Reshaping a minibinder against a radical SAM protein

The target was a radical SAM protein from Eubacteriales, or possibly one domain of it: MTDQWGRTIDYLRVSVTDRCNLRCRYCMPRGVELCSHSDTLRYEELLRVCAAAVALGVTRFKITGGEPLVRRDCAAFLARLKALPGVEQVTLTTNALLLSQCLDELAGAGVDGINISLDTLDPERYRRITGFDGGAVEQVLTALDDCVRRGIRTKINAVLLPETRDEPPRLAAGWG

The starting design was an 80-residue minibinder: EYFKAELPFINNGETVEIEADSPEEVFKKVFEKALDNGGIAAFNLKLDNKPAFIIISPDDDDDDDERSRVVLAERDKKLQ

The two are predicted to dock like this:
Amino acid sequence: MTDQWGRTIDYLRVSVTDRCNLRCRYCMPRGVELCSHSDTLRYEELLRVCAAAVALGVTRFKITGGEPLVRRDCAAFLARLKALPGVEQVTLTTNALLLSQCLDELAGAGVDGINISLDTLDPERYRRITGFDGGAVEQVLTALDDCVRRGIRTKINAVLLPETRDEPPRLAAGWG
Amino acid sequence: EYFKAELPFINNGETVEIEADSPEEVFKKVFEKALDNGGIAAFNLKLDNKPAFIIISPDDDDDDDERSRVVLAERDKKLQ
């Protein structure tokens, strides 16, 4: 779909779950934990939805959620999405805690890029921000290295918080 | 009536509801609304009250969340 100014609607971001294996402060701004979630669309229903969007000119998809990799069979869904005629790009945004164990499947699915959320290299700050064990920082960095070694386009996303505003230079230096 | 799209931010804060018998018809209507709104629409697409949150837009190289990005140029220099 192209408007009269040449703008083409060709990008679609879809959340496949609102569940997450982290409790990040910036995802819960009121400090209230979500107590329940509605069921989400089944993958087959999502694929119908995505195919409808492709028929209307969407070619680029970004899969998100809370944490998409906590939903079972996410890599298989990505493979089916990438295989739809007309789809040119499928990317994934993840906190990477489950990434290394899914990476073979994600590579086989033809994922065009992975955005890794990592706000700090300091294990103690990581624990304070995410509510998860700080040893996970090394796990995330290992997953990042694995993505780079496989030739997958990889980006790091960091949220600037008062306690991490000096982290972006360190993240670039420490990931080397 | 299989599909419903709820668009809470497209009409100056008023929620617009779109119902259709197929996801194809929902997207046609949502795309028309998006064209009147800079090519962008954010909505909950529901089937039998099961939602998926979806954003369509004309162009996006990167995340459009409030998160900032680590500068990737320094990594590329180290990998040379």

The site combined the target's strand from D10 to S15, a largely hydrophobic helix face around V49 and L56, the N-terminal segment, and a charged patch around D39, R42 and E45. The binder paired its fourth strand with the target's strand and laid its first helix across the hydrophobic face. Each step mutated the best design so far, the parent. All structures and outcomes were computed predictions, and none was confirmed by experiment.

The first step changed S to K at position 68 and V to T at position 71, and the modelled interaction got weaker. The binder's loop residue S68 had grazed target residues N157 to L160, whereas K68 found no lasting partner. Position 71 had none either way. The binder shifted, and its D60 lost a hydrogen bond to target Y11.

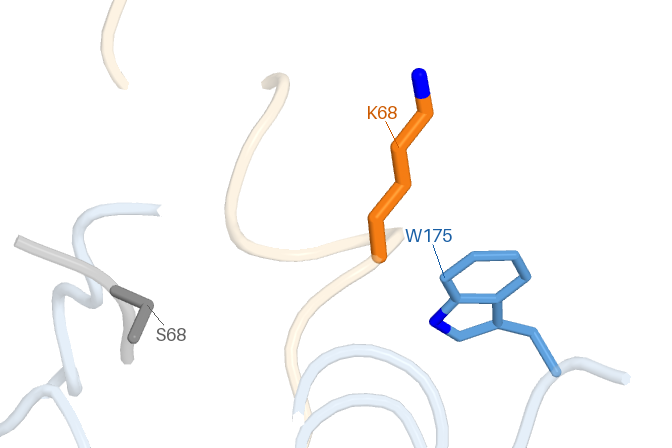
S to K at position 68 near target W175, with the old binder laid onto the new pose, the old side chain gray, the new one orange and the target blue. Throughout, dashed lines are the polar contacts of just the one model drawn; only those that persist from model to model count as bonds in the text.

Next came I to T at position 56 with D to S at position 62, a pair that underperformed in silico. On the binder's fourth strand, I56 had rested against target I9 and L12, while the smaller, polar threonine only brushed Y11 and R13. The loop mutation removed a salt bridge to target K155, so either loss could have mattered.

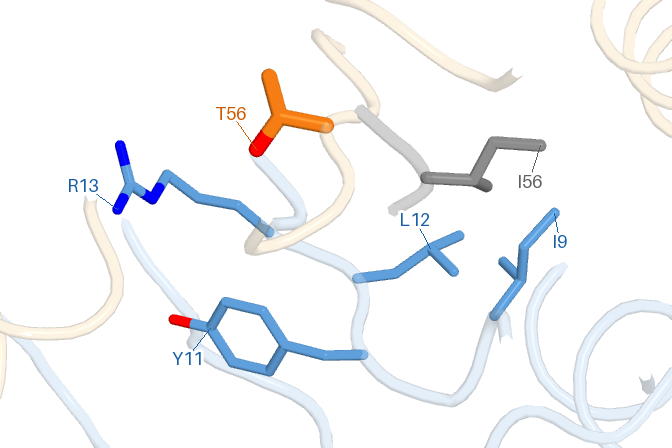
I to T at position 56, with target I9, Y11, L12 and R13.

Changing F to E at position 53 was predicted to be strongly deleterious. Binder F53 had paired with target S15 through its backbone, and the variant could not be placed reliably. Glutamate has the same backbone groups, so perhaps its charge or weaker strand preference unsettled the fourth strand.

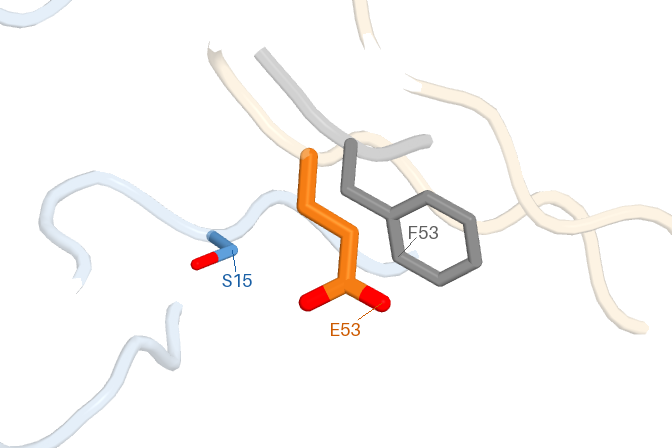
F to E at position 53, with target S15.

With E to I at position 74, the modelled interaction got much weaker, and no dependable binding mode emerged. The binder's loop residue E74 had made no persistent contact with the target, so the contacts offered no explanation.

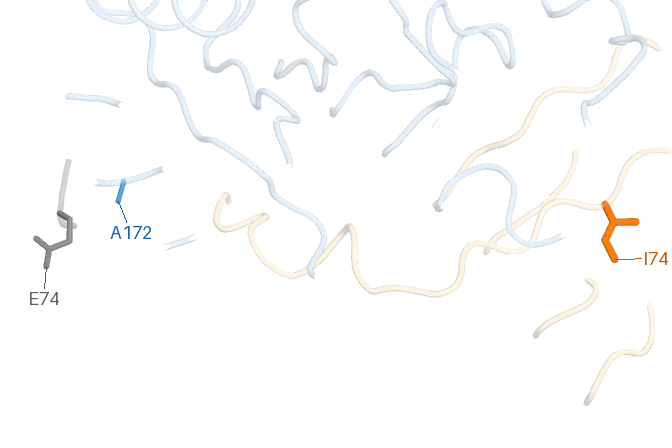
E to I at position 74, overlaid on the parent's pose, with target A172.

The following step paired D to Q at position 61 with E to D at position 74, and it underperformed badly in silico. The binder's placement became uncertain, although neither loop residue had steadily engaged the target. The cause remained unclear.

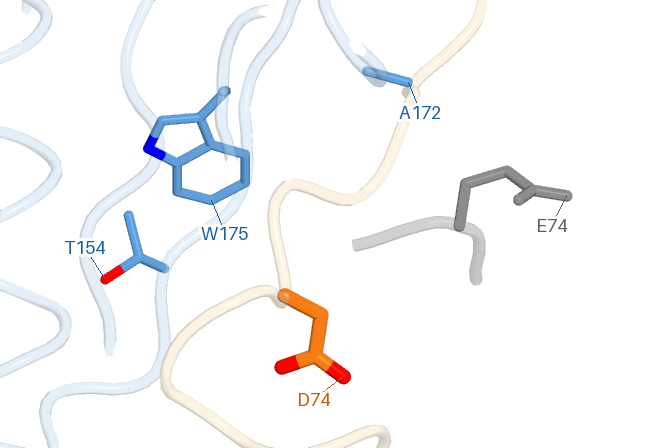
E to D at position 74, overlaid on the parent's pose, with target T154, A172 and W175.

K to R at position 50, together with S to A at position 57, was predicted to be beneficial, and this design became the parent. Arginine kept the salt bridge to target E45 and lay against D39 and T40 instead of D39 and L41. Its broad charged group may have suited those acidic neighbours, despite nearby target R42. Farther along the fourth strand, A57 lost the backbone pairing with target D10 and Y11 as the binder moved. Neither mutation was tested alone.

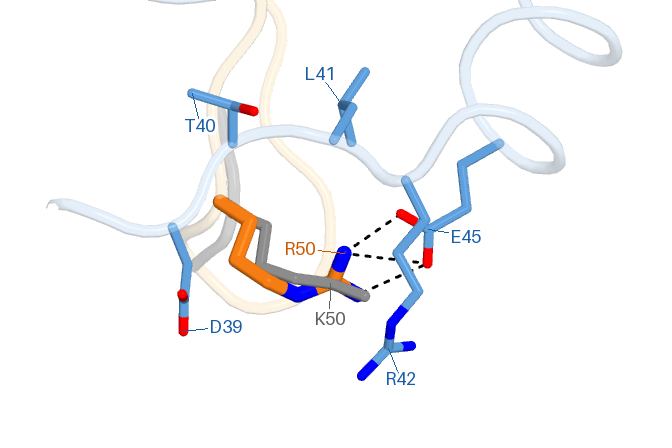
K to R at position 50, with target D39 to R42 and E45.

On this parent, L to K at position 47 was expected to reduce affinity sharply. Leucine, on the binder's third strand, had leaned on target E45. Lysine formed a salt bridge there but also approached target R42, and the binder's P23 and E24 slipped off target A52. Repulsion and repositioning may have outweighed the new charge pair.

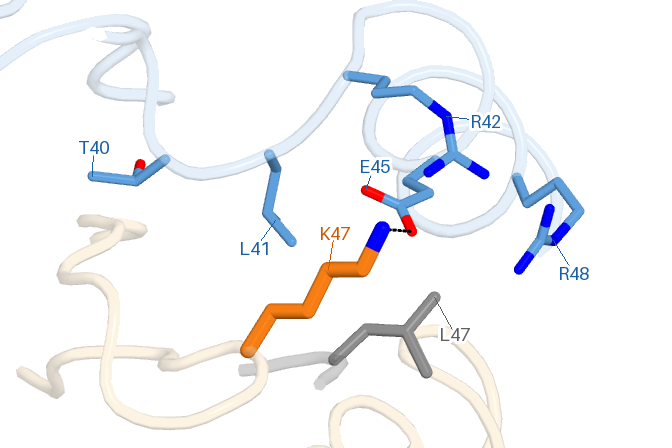
L to K at position 47, with target R42, E45 and R48.

D to P at position 60 and D to E at position 64 were together predicted to be neutral, and the parent stayed. In this binder loop, P60 traded salt bridges with target R13 and K62 for packing against Y11, while E64 reached target K155. The gains and losses may have cancelled.

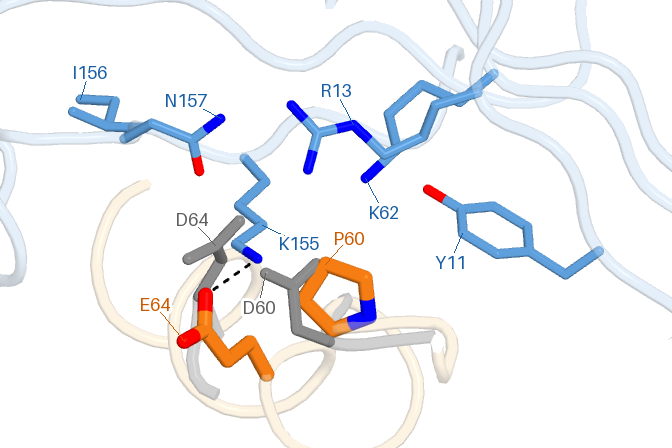
D to P at position 60 and D to E at position 64, with target Y11, R13, K62 and K155.

After F to E at position 31, the modelled interaction got far weaker. From the binder's helix, the ring had nestled among target M1, I9, L12, L56 and V58. Glutamate retained only M1, and binder L35 left target I9. A charge was probably a poor match for this hydrophobic patch.

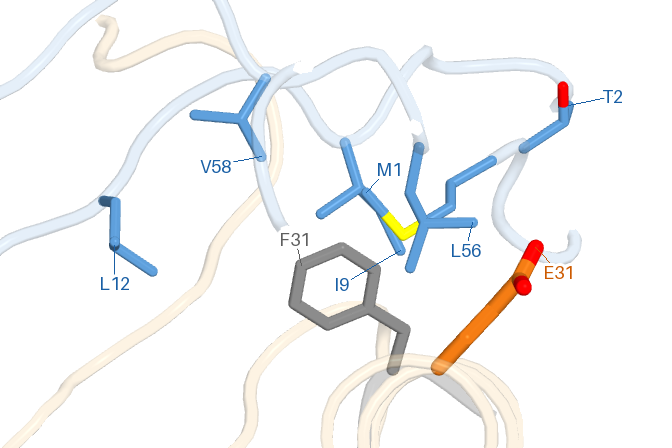
F to E at position 31, with target M1, I9, L12, L56 and V58.

E to I at position 74 was then tried on the current parent, where it again underperformed heavily in silico. Binder E74 had merely skimmed target L121, hardly enough to explain why the variant had no reliable placement.

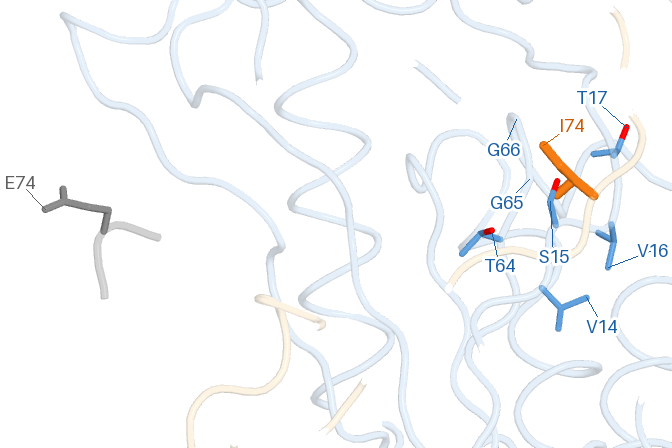
E to I at position 74, overlaid on the parent's pose, with target V14 to T17 and T64 to G66.

Combining L to Y at position 45 with D to A at position 65 was predicted to be highly deleterious, leaving no convincing complex. The binder's third-strand L45 had touched target V49, while its loop residue D65 had no regular partner. Tyrosine may have been too bulky, though its effect was not isolated.

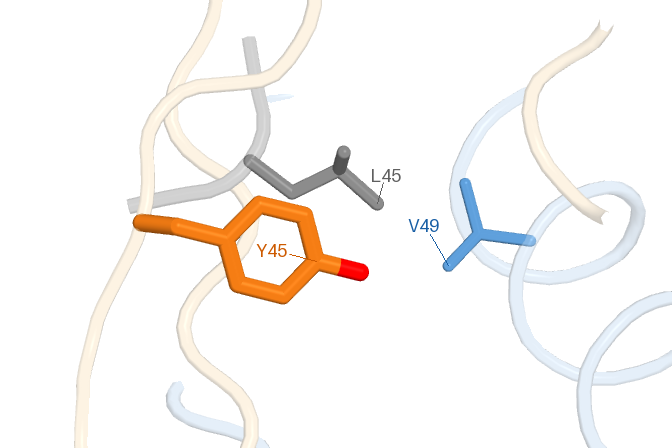
L to Y at position 45, overlaid on the parent's pose, with target V49.

F to A at position 53 with A to L at position 57 was expected to reduce affinity greatly. Binder F53 had paired with target S15, and A57 had grazed Y11 and R13, but the variant could not be positioned with confidence. Both replacements of F53 had now fared poorly, suggesting that the ring supported the strand, although L57 could also have contributed.

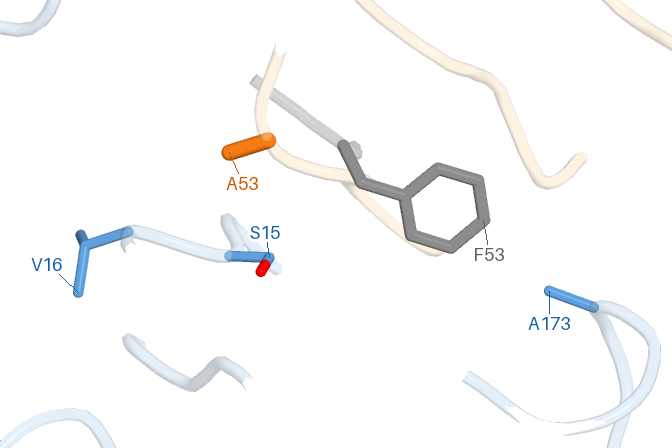
F to A at position 53, overlaid on the parent's pose, with target S15, V16 and A173.

The mutation of P to F at position 58 underperformed in silico. Proline, just beyond the binder's fourth strand, had lightly touched target Y11 and R13. Phenylalanine reached I9 and L12, but binder I56 lost target I9, and binder D59 lost its salt bridge to target R60. The ring may have competed for an already occupied surface.

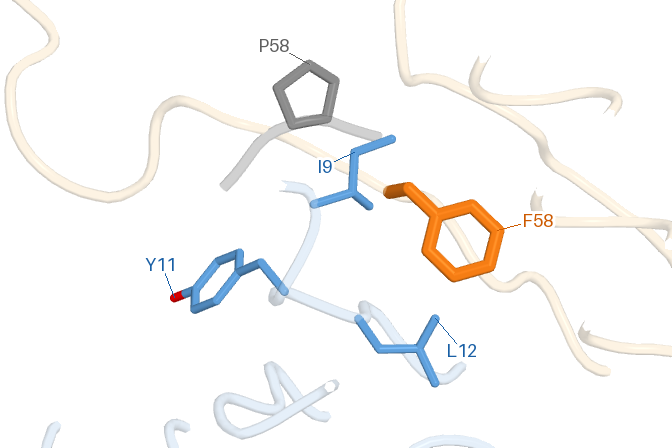
P to F at position 58, with the old binder laid onto the new pose, beside target I9, Y11 and L12.

With I to M at position 54, the modelled interaction got stronger, and the mutation was carried forward. In the parent, this fourth-strand isoleucine had contacted target L12, while methionine also reached V14 and V49. Its longer, flexible chain apparently filled space between the target's strand and helix. As the binder resettled, its L35 met target M1 and its P58 met target R7.

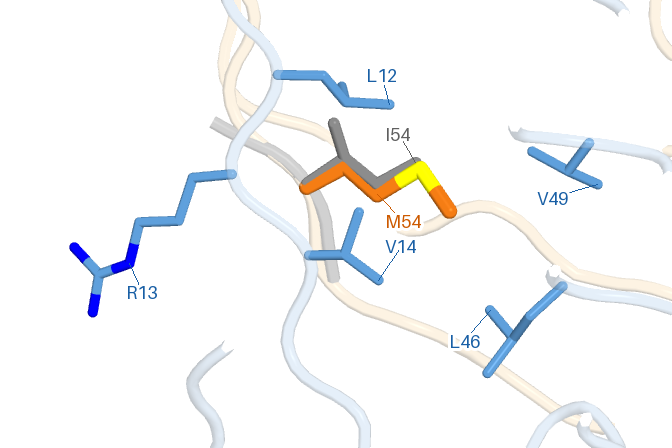
I to M at position 54, with target L12, V14, L46 and V49.

Then came F to Y at position 31 with E to I at position 74, which was predicted to be deleterious. Binder Y31 hydrogen-bonded to the backbone of target M1 and I9 but lost V58, and other helix contacts fell away. Binder I74 only brushed target W175. Because that mutation had underperformed alone, tyrosine could not be assigned the blame.

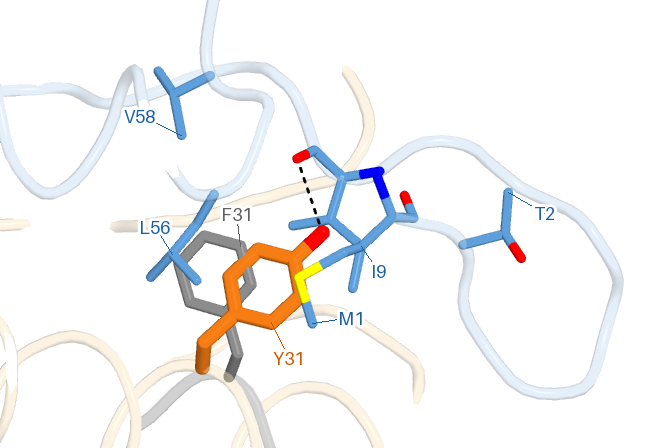
F to Y at position 31, with target M1, I9, L56 and V58.

F to M at position 27 with R to Q at position 75 outperformed the parent in silico and replaced it. On the binder's helix, F27 had contacted target L12, V49, A53 and L56, whereas M27 lay against V49 and A52. Loop position 75 had no stable partner before or after. The helix lost other contacts too, so the contacts did not explain the gain, and neither mutation could take sole credit.

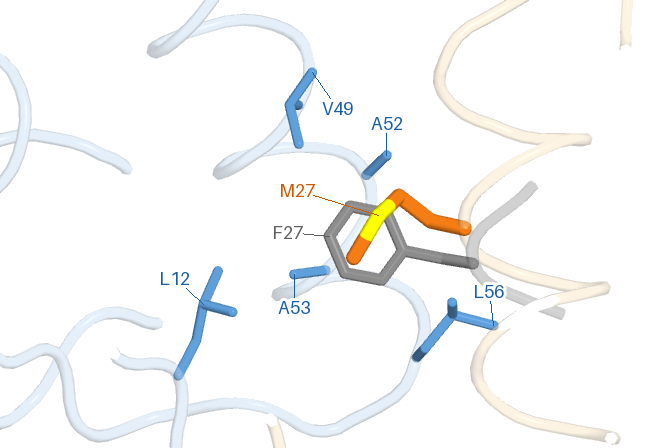
F to M at position 27, with target L12, V49, A52, A53 and L56.

L to K at position 47 with P to V at position 51 was predicted to be neutral and was not kept. Like leucine, K47 rested on target E45, this time without closely approaching R42. On the fourth strand, V51 kept the backbone bond to target L41 and added bonding to D39, plausibly through the amide hydrogen that proline lacks. That may have offset a cost of lysine, but the parent had also changed since its earlier test.

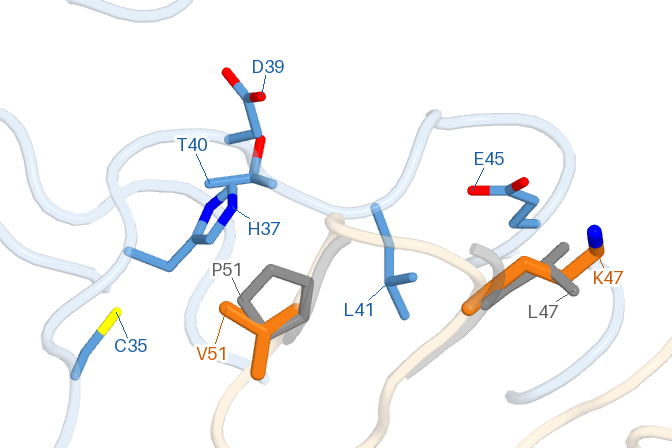
P to V at position 51 and L to K at position 47, with target D39, L41 and E45.

The best design overall therefore carried M27, R50, M54, A57 and Q75: EYFKAELPFINNGETVEIEADSPEEVMKKVFEKALDNGGIAAFNLKLDNRPAFMIIAPDDDDDDDERSRVVLAEQDKKLQ

It far outperformed the starting design in silico, with a confidently predicted interface in which binder A57 paired with target D10 and Y11, as serine originally had.

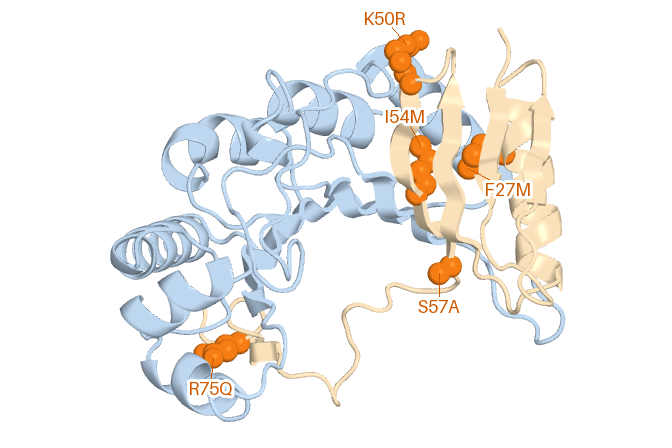
The final complex, with the target pale blue, the binder pale orange and the side chains that differ from the start as orange spheres.

Taken together, the predictions favored a binder whose positions 53, 55 and 57 paired through the backbone with the target's strand, with hydrophobic side chains covering the surface alongside. The clearest gain was flexible methionine at 54, reaching target L12, V14 and V49. They also favored phenylalanine at 31 and 53 and leucine at 47. On the less direct evidence of paired mutations, they favored leucine at 45, isoleucine at 56, methionine at 27, and arginine at 50 facing target E45. They disfavored glutamate at 31 or 53, a bulky ring at 58, lysine introduced alone at 47 near target R42, and, for reasons the contacts did not reveal, replacing the binder's E74.